Client: The target is a reverse transcriptase RNase H-like domain-containing protein from the Closterium peracerosum-strigosum-littorale complex: MEQLKEALTSAPVLILPDPERDYVIEADASDQAVGAVLMQDQGNGLQPIAYLSKKLHGAELNYPIHDKEALAIIIAFKMWSCYLKGRKTTVYTDHCSLKYLKTQPSLSRRQVRWIDFLETHFHYNIVYKPGHKNKTDALSRPAHL

The starting minibinder is: DDELEELMKEAKKEAKKFGIDMEFPGMSFINKDGKDPDNRPVSAQFILRFDGDRVAFALISENFKSFKDIIFKAIKNFYDIVHDDDDD

In silico complex, binder last:
């Protein structure tokens, strides 16, 4: 039995999105993969609507961890743009990558592209949530891809 | 359901045009209260692969029409991600 199919079939129960409510994303990265969960609080605390995971490839494998975390956020916004345009999105991460980058005097071309993409298309806020597992941690581990 | 099977075939065909391999480990209608397929919520798990890159999804959509749109946008978005030249 394929490990990926097994992981996907054991995913948490998902809820239907409410288009009248703002979204939350939790994003995380490892050396080998990124993961994200799209969520809403519809009155009973944050519950997942969707999740994704992506194996890192090529140059991405050599990104610093804060760039891998930023990439996770970028991929989530690209893949879920149909939900996120027109609404506010709060992003929780355990690295300060994009929040930190907006205050830096010098950015790489990649980092400038990522910030420009988010600022041009979305209304978002990044919140640093340090030091413990979030709901995406299992999605970014290599054994799940 | 014939609607879900037809969508899976159509999506795989579209993905193949972009060189993307697409699998559906699971897909089903959530609610069967007599509504036509376009208005039923859909739960789905699917995998997109291209040349070593892979994205796996689990999501729920409020209706079949929205779900169809999400699937085809995901294929195009994945194509853009894997063909984005990151010459930083």
């Amino acid at each position: 039995m394929e490990q990926l199919k097994e992981a996907l079939t054991s995913a948490p129960v998902l809820i239907l999105p409410d288009p009248e409510r703002d979204y939350v994303i939790e994003a995380d990265a490892s050396d080998q993969a990124v993961g994200a969960v799209l969520m809403q609080d519809q009155g009973n605390g944050l519950q997942p609507i969707a999740y994704l995971s992506k194996k890192l490839h090529g140059a991405e494998l050599n990104y610093p961890i804060h760039d891998k975390e930023a990439l996770a956020i970028i991929i989530a916004f690209k893949m879920w743009s149909c939900y996120l345009k027109g609404r506010k999105t709060t992003v929780y991460t355990d690295h300060c990558s994009l929040k930190y980058l907006k205050t830096q005097p010098s950015l790489s071309r990649r980092q400038v592209r990522w910030i420009d993409f988010l600022e041009t298309h979305f209304h978002y806020n990044i919140v640093y949530k340090p030091g413990h597992k979030n709901k995406t941690d299992a999605l970014s581990r290599p054994a799940h891809l | 359901d014939d609607e879900l099977e037809e969508l899976m075939k159509e999506a795989k065909k579209e993905a193949k045009k972009f060189g993307i391999d697409m699998e559906f480990p699971g897909m089903s209608f959530i609610n069967k209260d007599g509504k036509d397929p376009d208005n039923r919520p859909v739960s789905a798990q699917f995998i997109l692969r291209f040349d070593g890159d892979r994205v796996a999804f689990a999501l729920i959509s409020e209706n079949f029409k929205s779900f169809k749109d999400i699937i085809f946008k995901a294929i195009k978005n994945f194509y853009d991600i894997v063909h984005d030249d990151d010459d930083d």

Consultant: All structures and effects on binding here come from prediction, not laboratory measurement.

Client: What happens with I47->P + G52->F + S61->T + D86->S? Binder I47, G52 and S61 hardly touch the target, while D86 hydrogen-bonds to target Y63 and salt-bridges to R113.

Consultant: The mutant scores far below the starting design, our template, and has no reliable pose. Proline may disrupt the binder's strand, and serine gives up a charge, but the effects can't be separated.

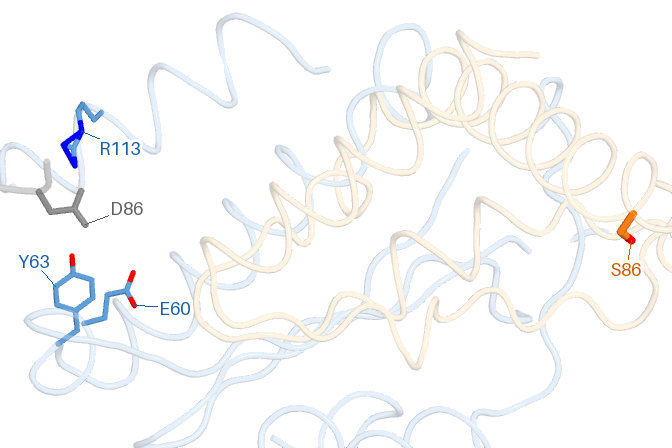
D86->S overlaid on the template's pose near target E60, Y63 and R113, with the old side chain gray, the new one orange and target residues blue. Each close-up shows one of several predicted models, with close polar atoms joined by dashes; only those that persist from model to model count as bonds in the text.

Client: And G52->A + R54->Y + A58->I + I60->K? Binder G52 grazes target H57. The other three pair backbones with target K55, Y51 and I49, and I60 also packs against target L14, I15 and L16.

Consultant: It is predicted to bind far more weakly, with no dependable placement. Lysine against that nonpolar patch is one possible cause.

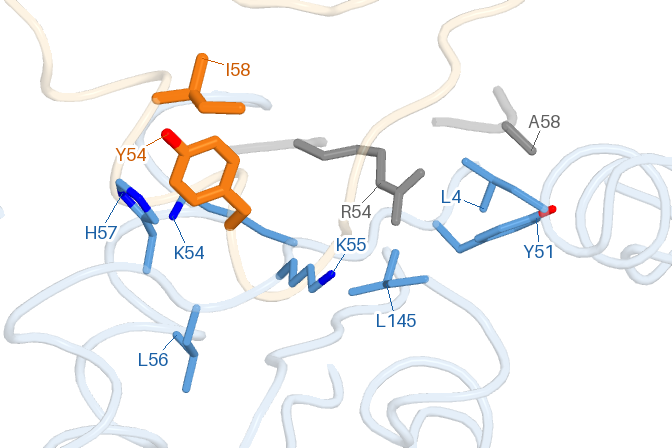
R54->Y and A58->I overlaid on the template's pose near target Y51, K54 and K55.

Client: What about L59->D alone? The leucine rests on target A50.

Consultant: That falls far below the template, and the pose becomes uncertain. Aspartate probably puts a charge where a hydrophobic group belongs, and it is a poor strand former.

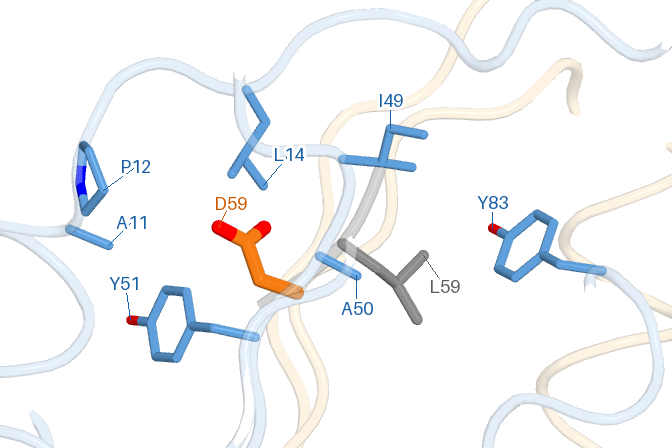
L59->D overlaid on the template's pose near target I49, A50 and Y83.

Client: How does I47->Y + F57->I + F78->Y + D86->Y fare? Binder I47 has no stable contact, F57 lies against target L52 and M79, F78 brushes M79, and D86 holds target Y63 and R113.

Consultant: It scores below the template, in a shifted pose. Binder Y47 reaches target A11 and Y78 meets target M79, but I57 only skims the surface and Y86 loses its partners. Those losses may outweigh the gains.

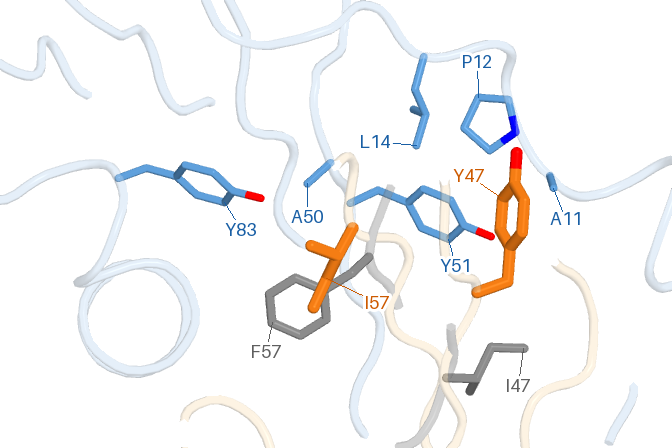
F57->I and I47->Y near target A11, A50 and Y83, with the old binder overlaid on the new pose.

Client: What of D53->H + L59->M + I60->A + A74->M? Binder D53 touches target H57 and salt-bridges to K54, but sits near target E60. L59 contacts target A50, I60 covers the L14 patch, and A74 grazes target M79.

Consultant: This scores above the template and replaces it. Binder H53 hydrogen-bonds to target H57, M59 adds target Y83, and M74 packs against target M79. Binder A60 keeps target L14 and the backbone pairing. Fuller hydrophobic packing and less charge repulsion could both contribute.

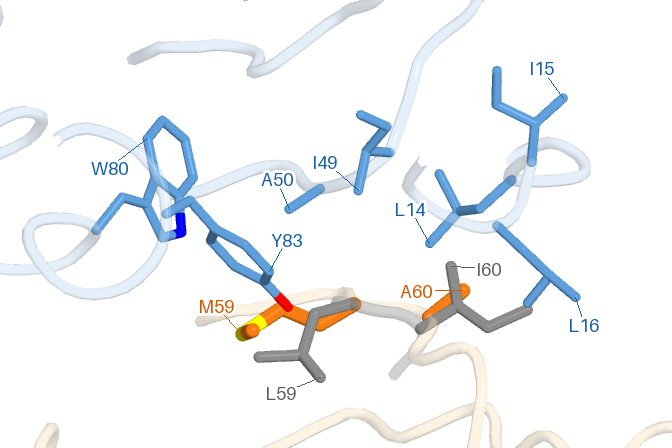
I60->A and L59->M beside target L14, I49, A50 and Y83.

Client: And E23->R + H53->Y + F78->M + I81->F? Binder E23 salt-bridges to target K5, H53 bonds to target H57, and F78 and I81 both touch target M79.

Consultant: Predicted binding is much weaker. The K5 and H57 links go, binder F81 moves to target L71 and I74, and the strand pairing slips by two residues. The bulkier side chains may not fit the original alignment.

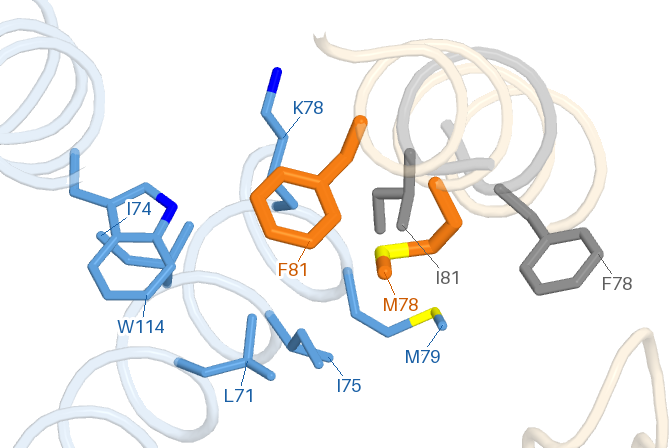
I81->F and F78->M beside target L71, I74, K78 and M79.

Client: What does A56->I do? The alanine pairs backbones with target S53.

Consultant: It scores below the template. Isoleucine keeps the pairing and reaches target L4 and L8, but binder A60 loses target L14 and D87 loses target R110. Extra bulk here may disturb the fit elsewhere.

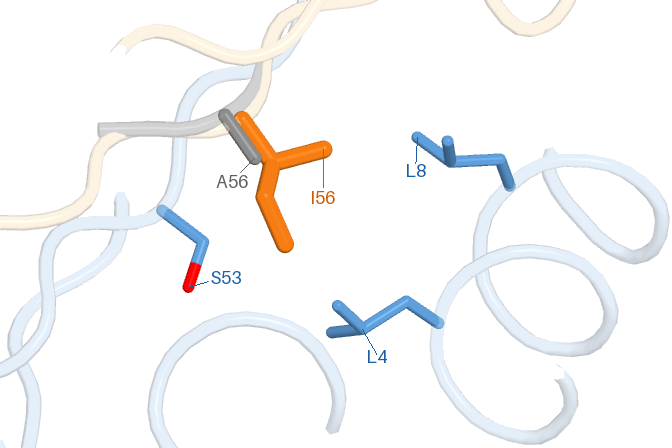
A56->I beside target L4, L8 and S53.

Client: How about P25->A + Q45->E + A60->L + N77->D? Binder P25 touches target T9, Q45 touches L8 and T9, A60 sits on L14, and N77 hydrogen-bonds to the target's K78 backbone.

Consultant: The mutant lands far below the template. The pose moves, binder L60 loses its pairing with target I49, and the other three positions retain little contact. Weakened strand pairing may be part of it.

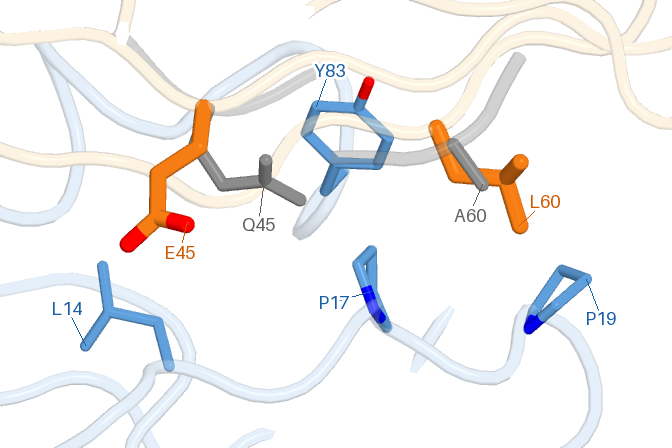
A60->L and Q45->E near target L14, P17 and Y83, with the old binder overlaid on the new pose.

Client: And D51->T + H53->N + R54->P + A60->L? Binder D51 and H53 bond to target H57, while R54 and A60 pair with target K55 and I49.

Consultant: It is predicted to bind far more weakly, without a trustworthy pose. Proline lacks the backbone NH used in strand pairing, so it is a natural suspect.

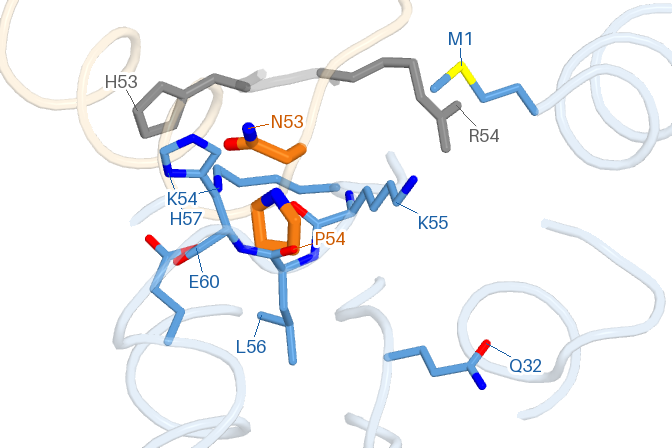
R54->P and H53->N overlaid on the template's pose near target K54, K55 and H57.

Client: What about A56->K + A58->M + M74->E + I81->P? The alanines pair with target S53 and Y51, and binder M74 and I81 cover target M79.

Consultant: It scores far below the template and finds no convincing pose. Larger residues could crowd the strand, while glutamate and proline could spoil the helix's hydrophobic face.

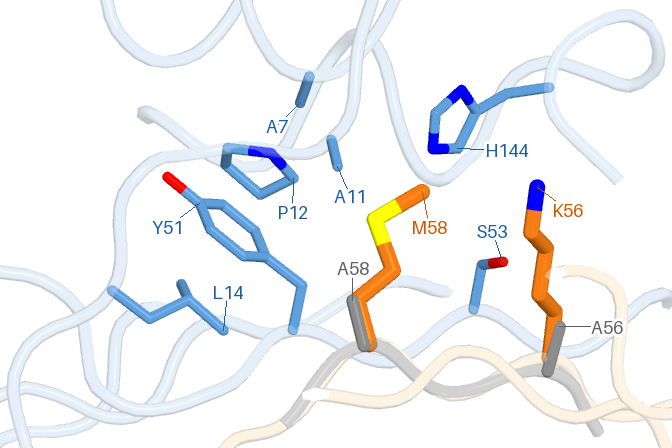
A58->M and A56->K near target P12, Y51 and S53.

Client: And just F78->Y? The phenylalanine packs against target M79.

Consultant: One added hydroxyl drops it far below the template. The M79 contact survives, though binder D51 loses target H57 and A60 loses target L14. The site may tolerate polarity poorly, but the contacts don't explain so large a fall.

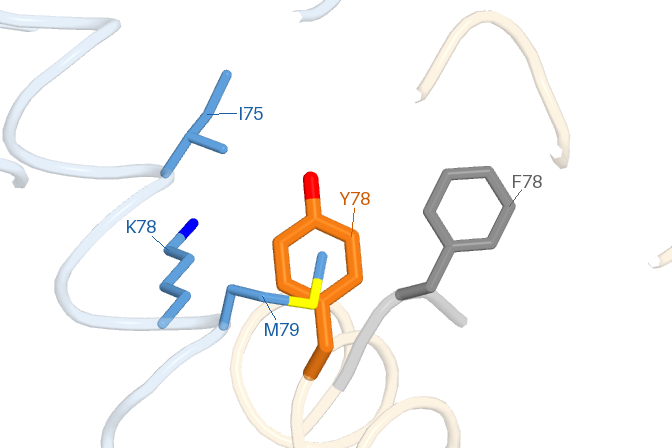
F78->Y beside target I75, K78 and M79.

Client: What happens with R54->E? The arginine touches target M1 and pairs backbones with target K55, close to its positive charge.

Consultant: The mutant is predicted to bind more tightly and becomes the template. Glutamate keeps the pairing and salt-bridges to K55, probably turning repulsion into attraction. Binder D86 also regains its bridge to target R113.

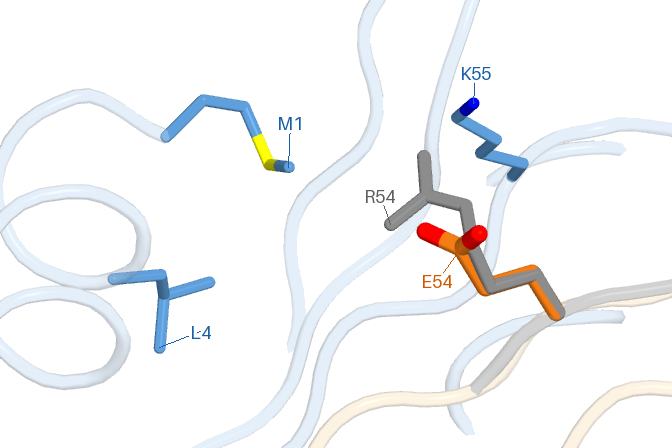
R54->E beside target M1, L4 and K55.

Client: And P25->K? In this template the proline has no lasting target contact.

Consultant: It scores about level, so the template stays. Lysine makes no lasting contact either, although binder K73 now touches target C82.

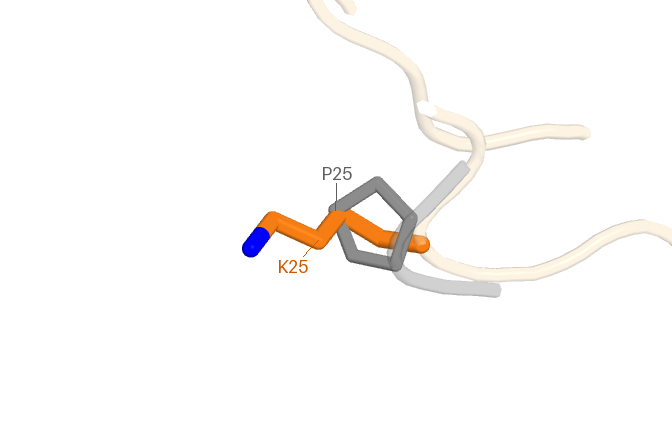
P25->K, with no target residue near enough to draw.

Client: How does L48->K + H53->N + F57->L + E62->D do? Binder L48 grazes target M79, H53 bonds to H57, F57 covers target L52 and M79, and E62 skims the target's L16 loop.

Consultant: It comes in far below the template. Binder L57 keeps both partners, but N53 switches its hydrogen bond to target K54, and binder E54 loses its salt bridge. That loss, or lysine beside target M79, may be responsible.

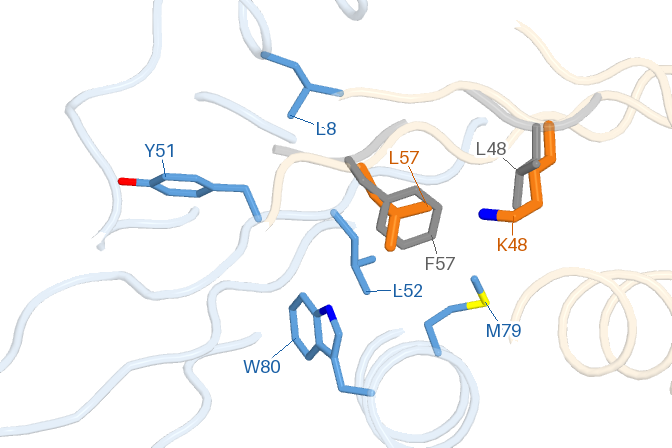
F57->L and L48->K beside target L52, M79 and W80.

Client: What of A56->H + A60->V + I81->G + D88->E? The alanines pair with target S53 and I49, I81 packs against target K78 and M79, and D88 salt-bridges to target R109.

Consultant: Binding is predicted to be much weaker. Binder H56 reaches target M1 and L4, and E88 switches to target R113. Binder V60 loses its pairing and G81 gives up its packing, both plausible costs.

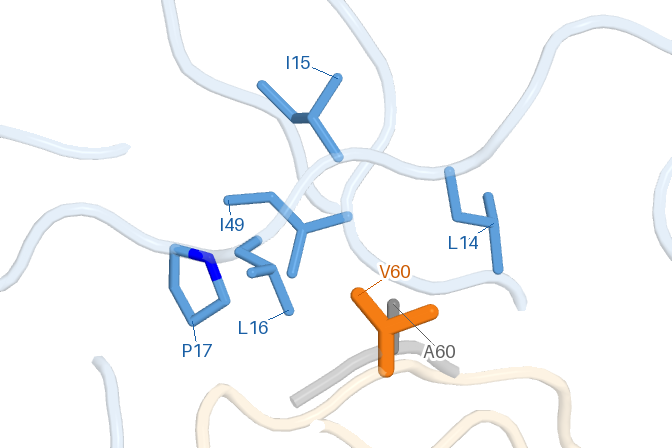
A60->V beside target L14, L16 and I49.

Client: And Q45->F + L48->I + V55->L + A56->G? Binder Q45 skims the target around L8, L48 grazes M79, V55 touches target K54, and A56 pairs with S53.

Consultant: This scores below the template. Binder F45 gains packing against target K5 and L8, and L55 against target I75 and M79, yet binder E54 loses its salt bridge. Glycine may loosen the strand.

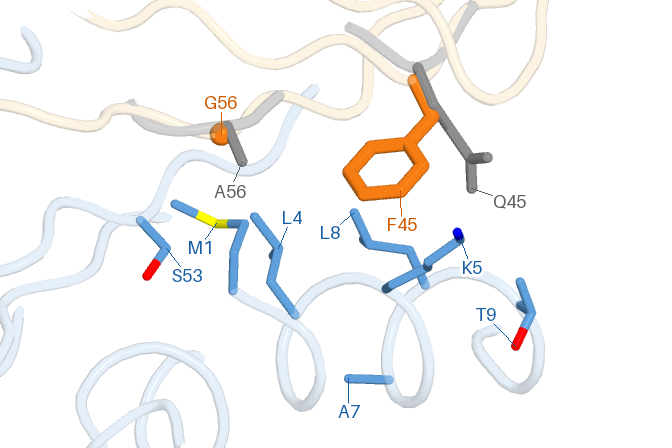
Q45->F and A56->G beside target K5, L8 and S53.

Client: What about P41->G + D51->P + F57->M + N77->S? These touch target L16, H57, L52 and K78, respectively.

Consultant: The prediction is for weaker binding than the template's. The pose shifts, binder M57 moves to target A50, W80 and Y83, and the hydrogen bonds to target H57 and K78 vanish. Binder G52 replaces E54 opposite target K55, suggesting a less favorable strand alignment.

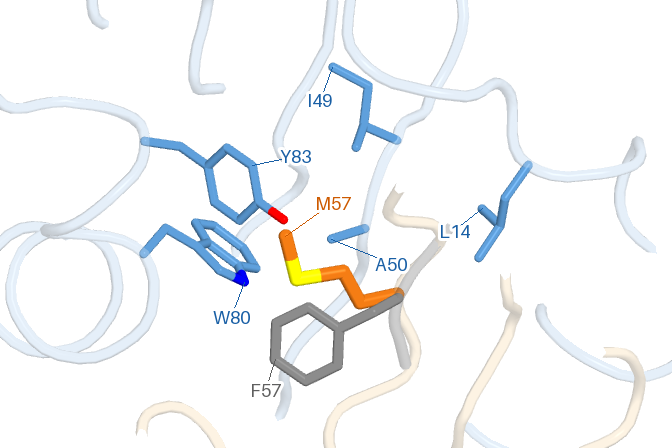
F57->M near target A50, W80 and Y83, with the old binder overlaid on the new pose.

Client: And P25->K + V55->I + A56->S + E62->A? Binder P25 has no stable contact, V55 touches target K54, A56 pairs with S53, and E62 skims the target's L16 loop.

Consultant: It scores above the template and takes its place. Binder I55 adds target M79, S56 keeps the pairing, and A62 just grazes target P17. P25->K alone made little difference, so the other edits probably matter more, perhaps through isoleucine's packing and strand preference.

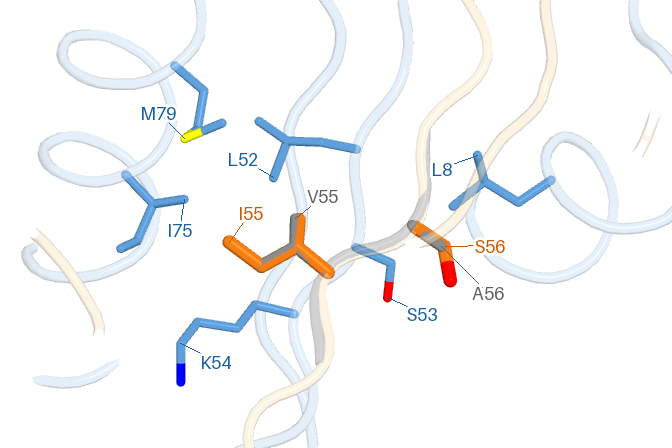
A56->S and V55->I beside target S53, K54 and M79.

Client: Which design is best overall?

Consultant: That one, which scores far above the start and has a confidently predicted interface. It carries P25->K + D53->H + R54->E + V55->I + A56->S + L59->M + I60->A + E62->A + A74->M: DDELEELMKEAKKEAKKFGIDMEFKGMSFINKDGKDPDNRPVSAQFILRFDGHEISFAMASANFKSFKDIIFKMIKNFYDIVHDDDDD

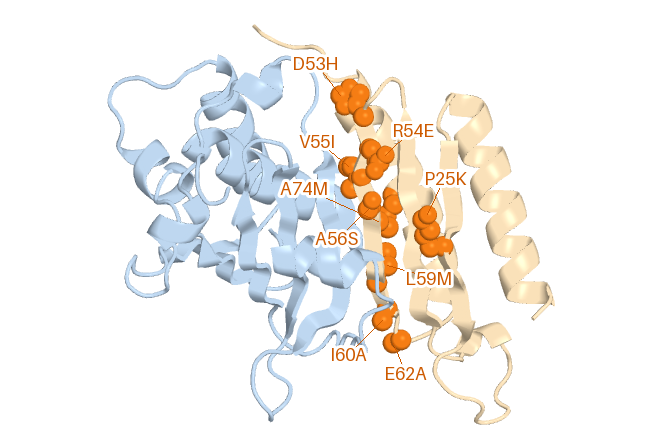
The final complex, with the target pale blue, the binder pale orange and side chains that differ from the start as orange spheres.

Client: So what does this target want?

Consultant: The predictions favor a binder strand, positions 54 to 60, paired with target I49 to K55. The best version has histidine at 53 for target H57, an acid at 54 for target K55, and small residues at 56, 58 and 60. Hydrophobic I55, F57 and M59 join the binder's helix residues I70, M74, F78 and I81 to cover the surface around target M79 and Y83. An acidic tail meets target R109 and R113.

Single edits argue against aspartate at binder position 59, tyrosine at 78, isoleucine at 56 and arginine at 54. Combined edits suggest, less firmly, avoiding proline or glycine within the contacting strand and helix. Added contacts alone don't ensure a better prediction, especially when the strand pairing slips.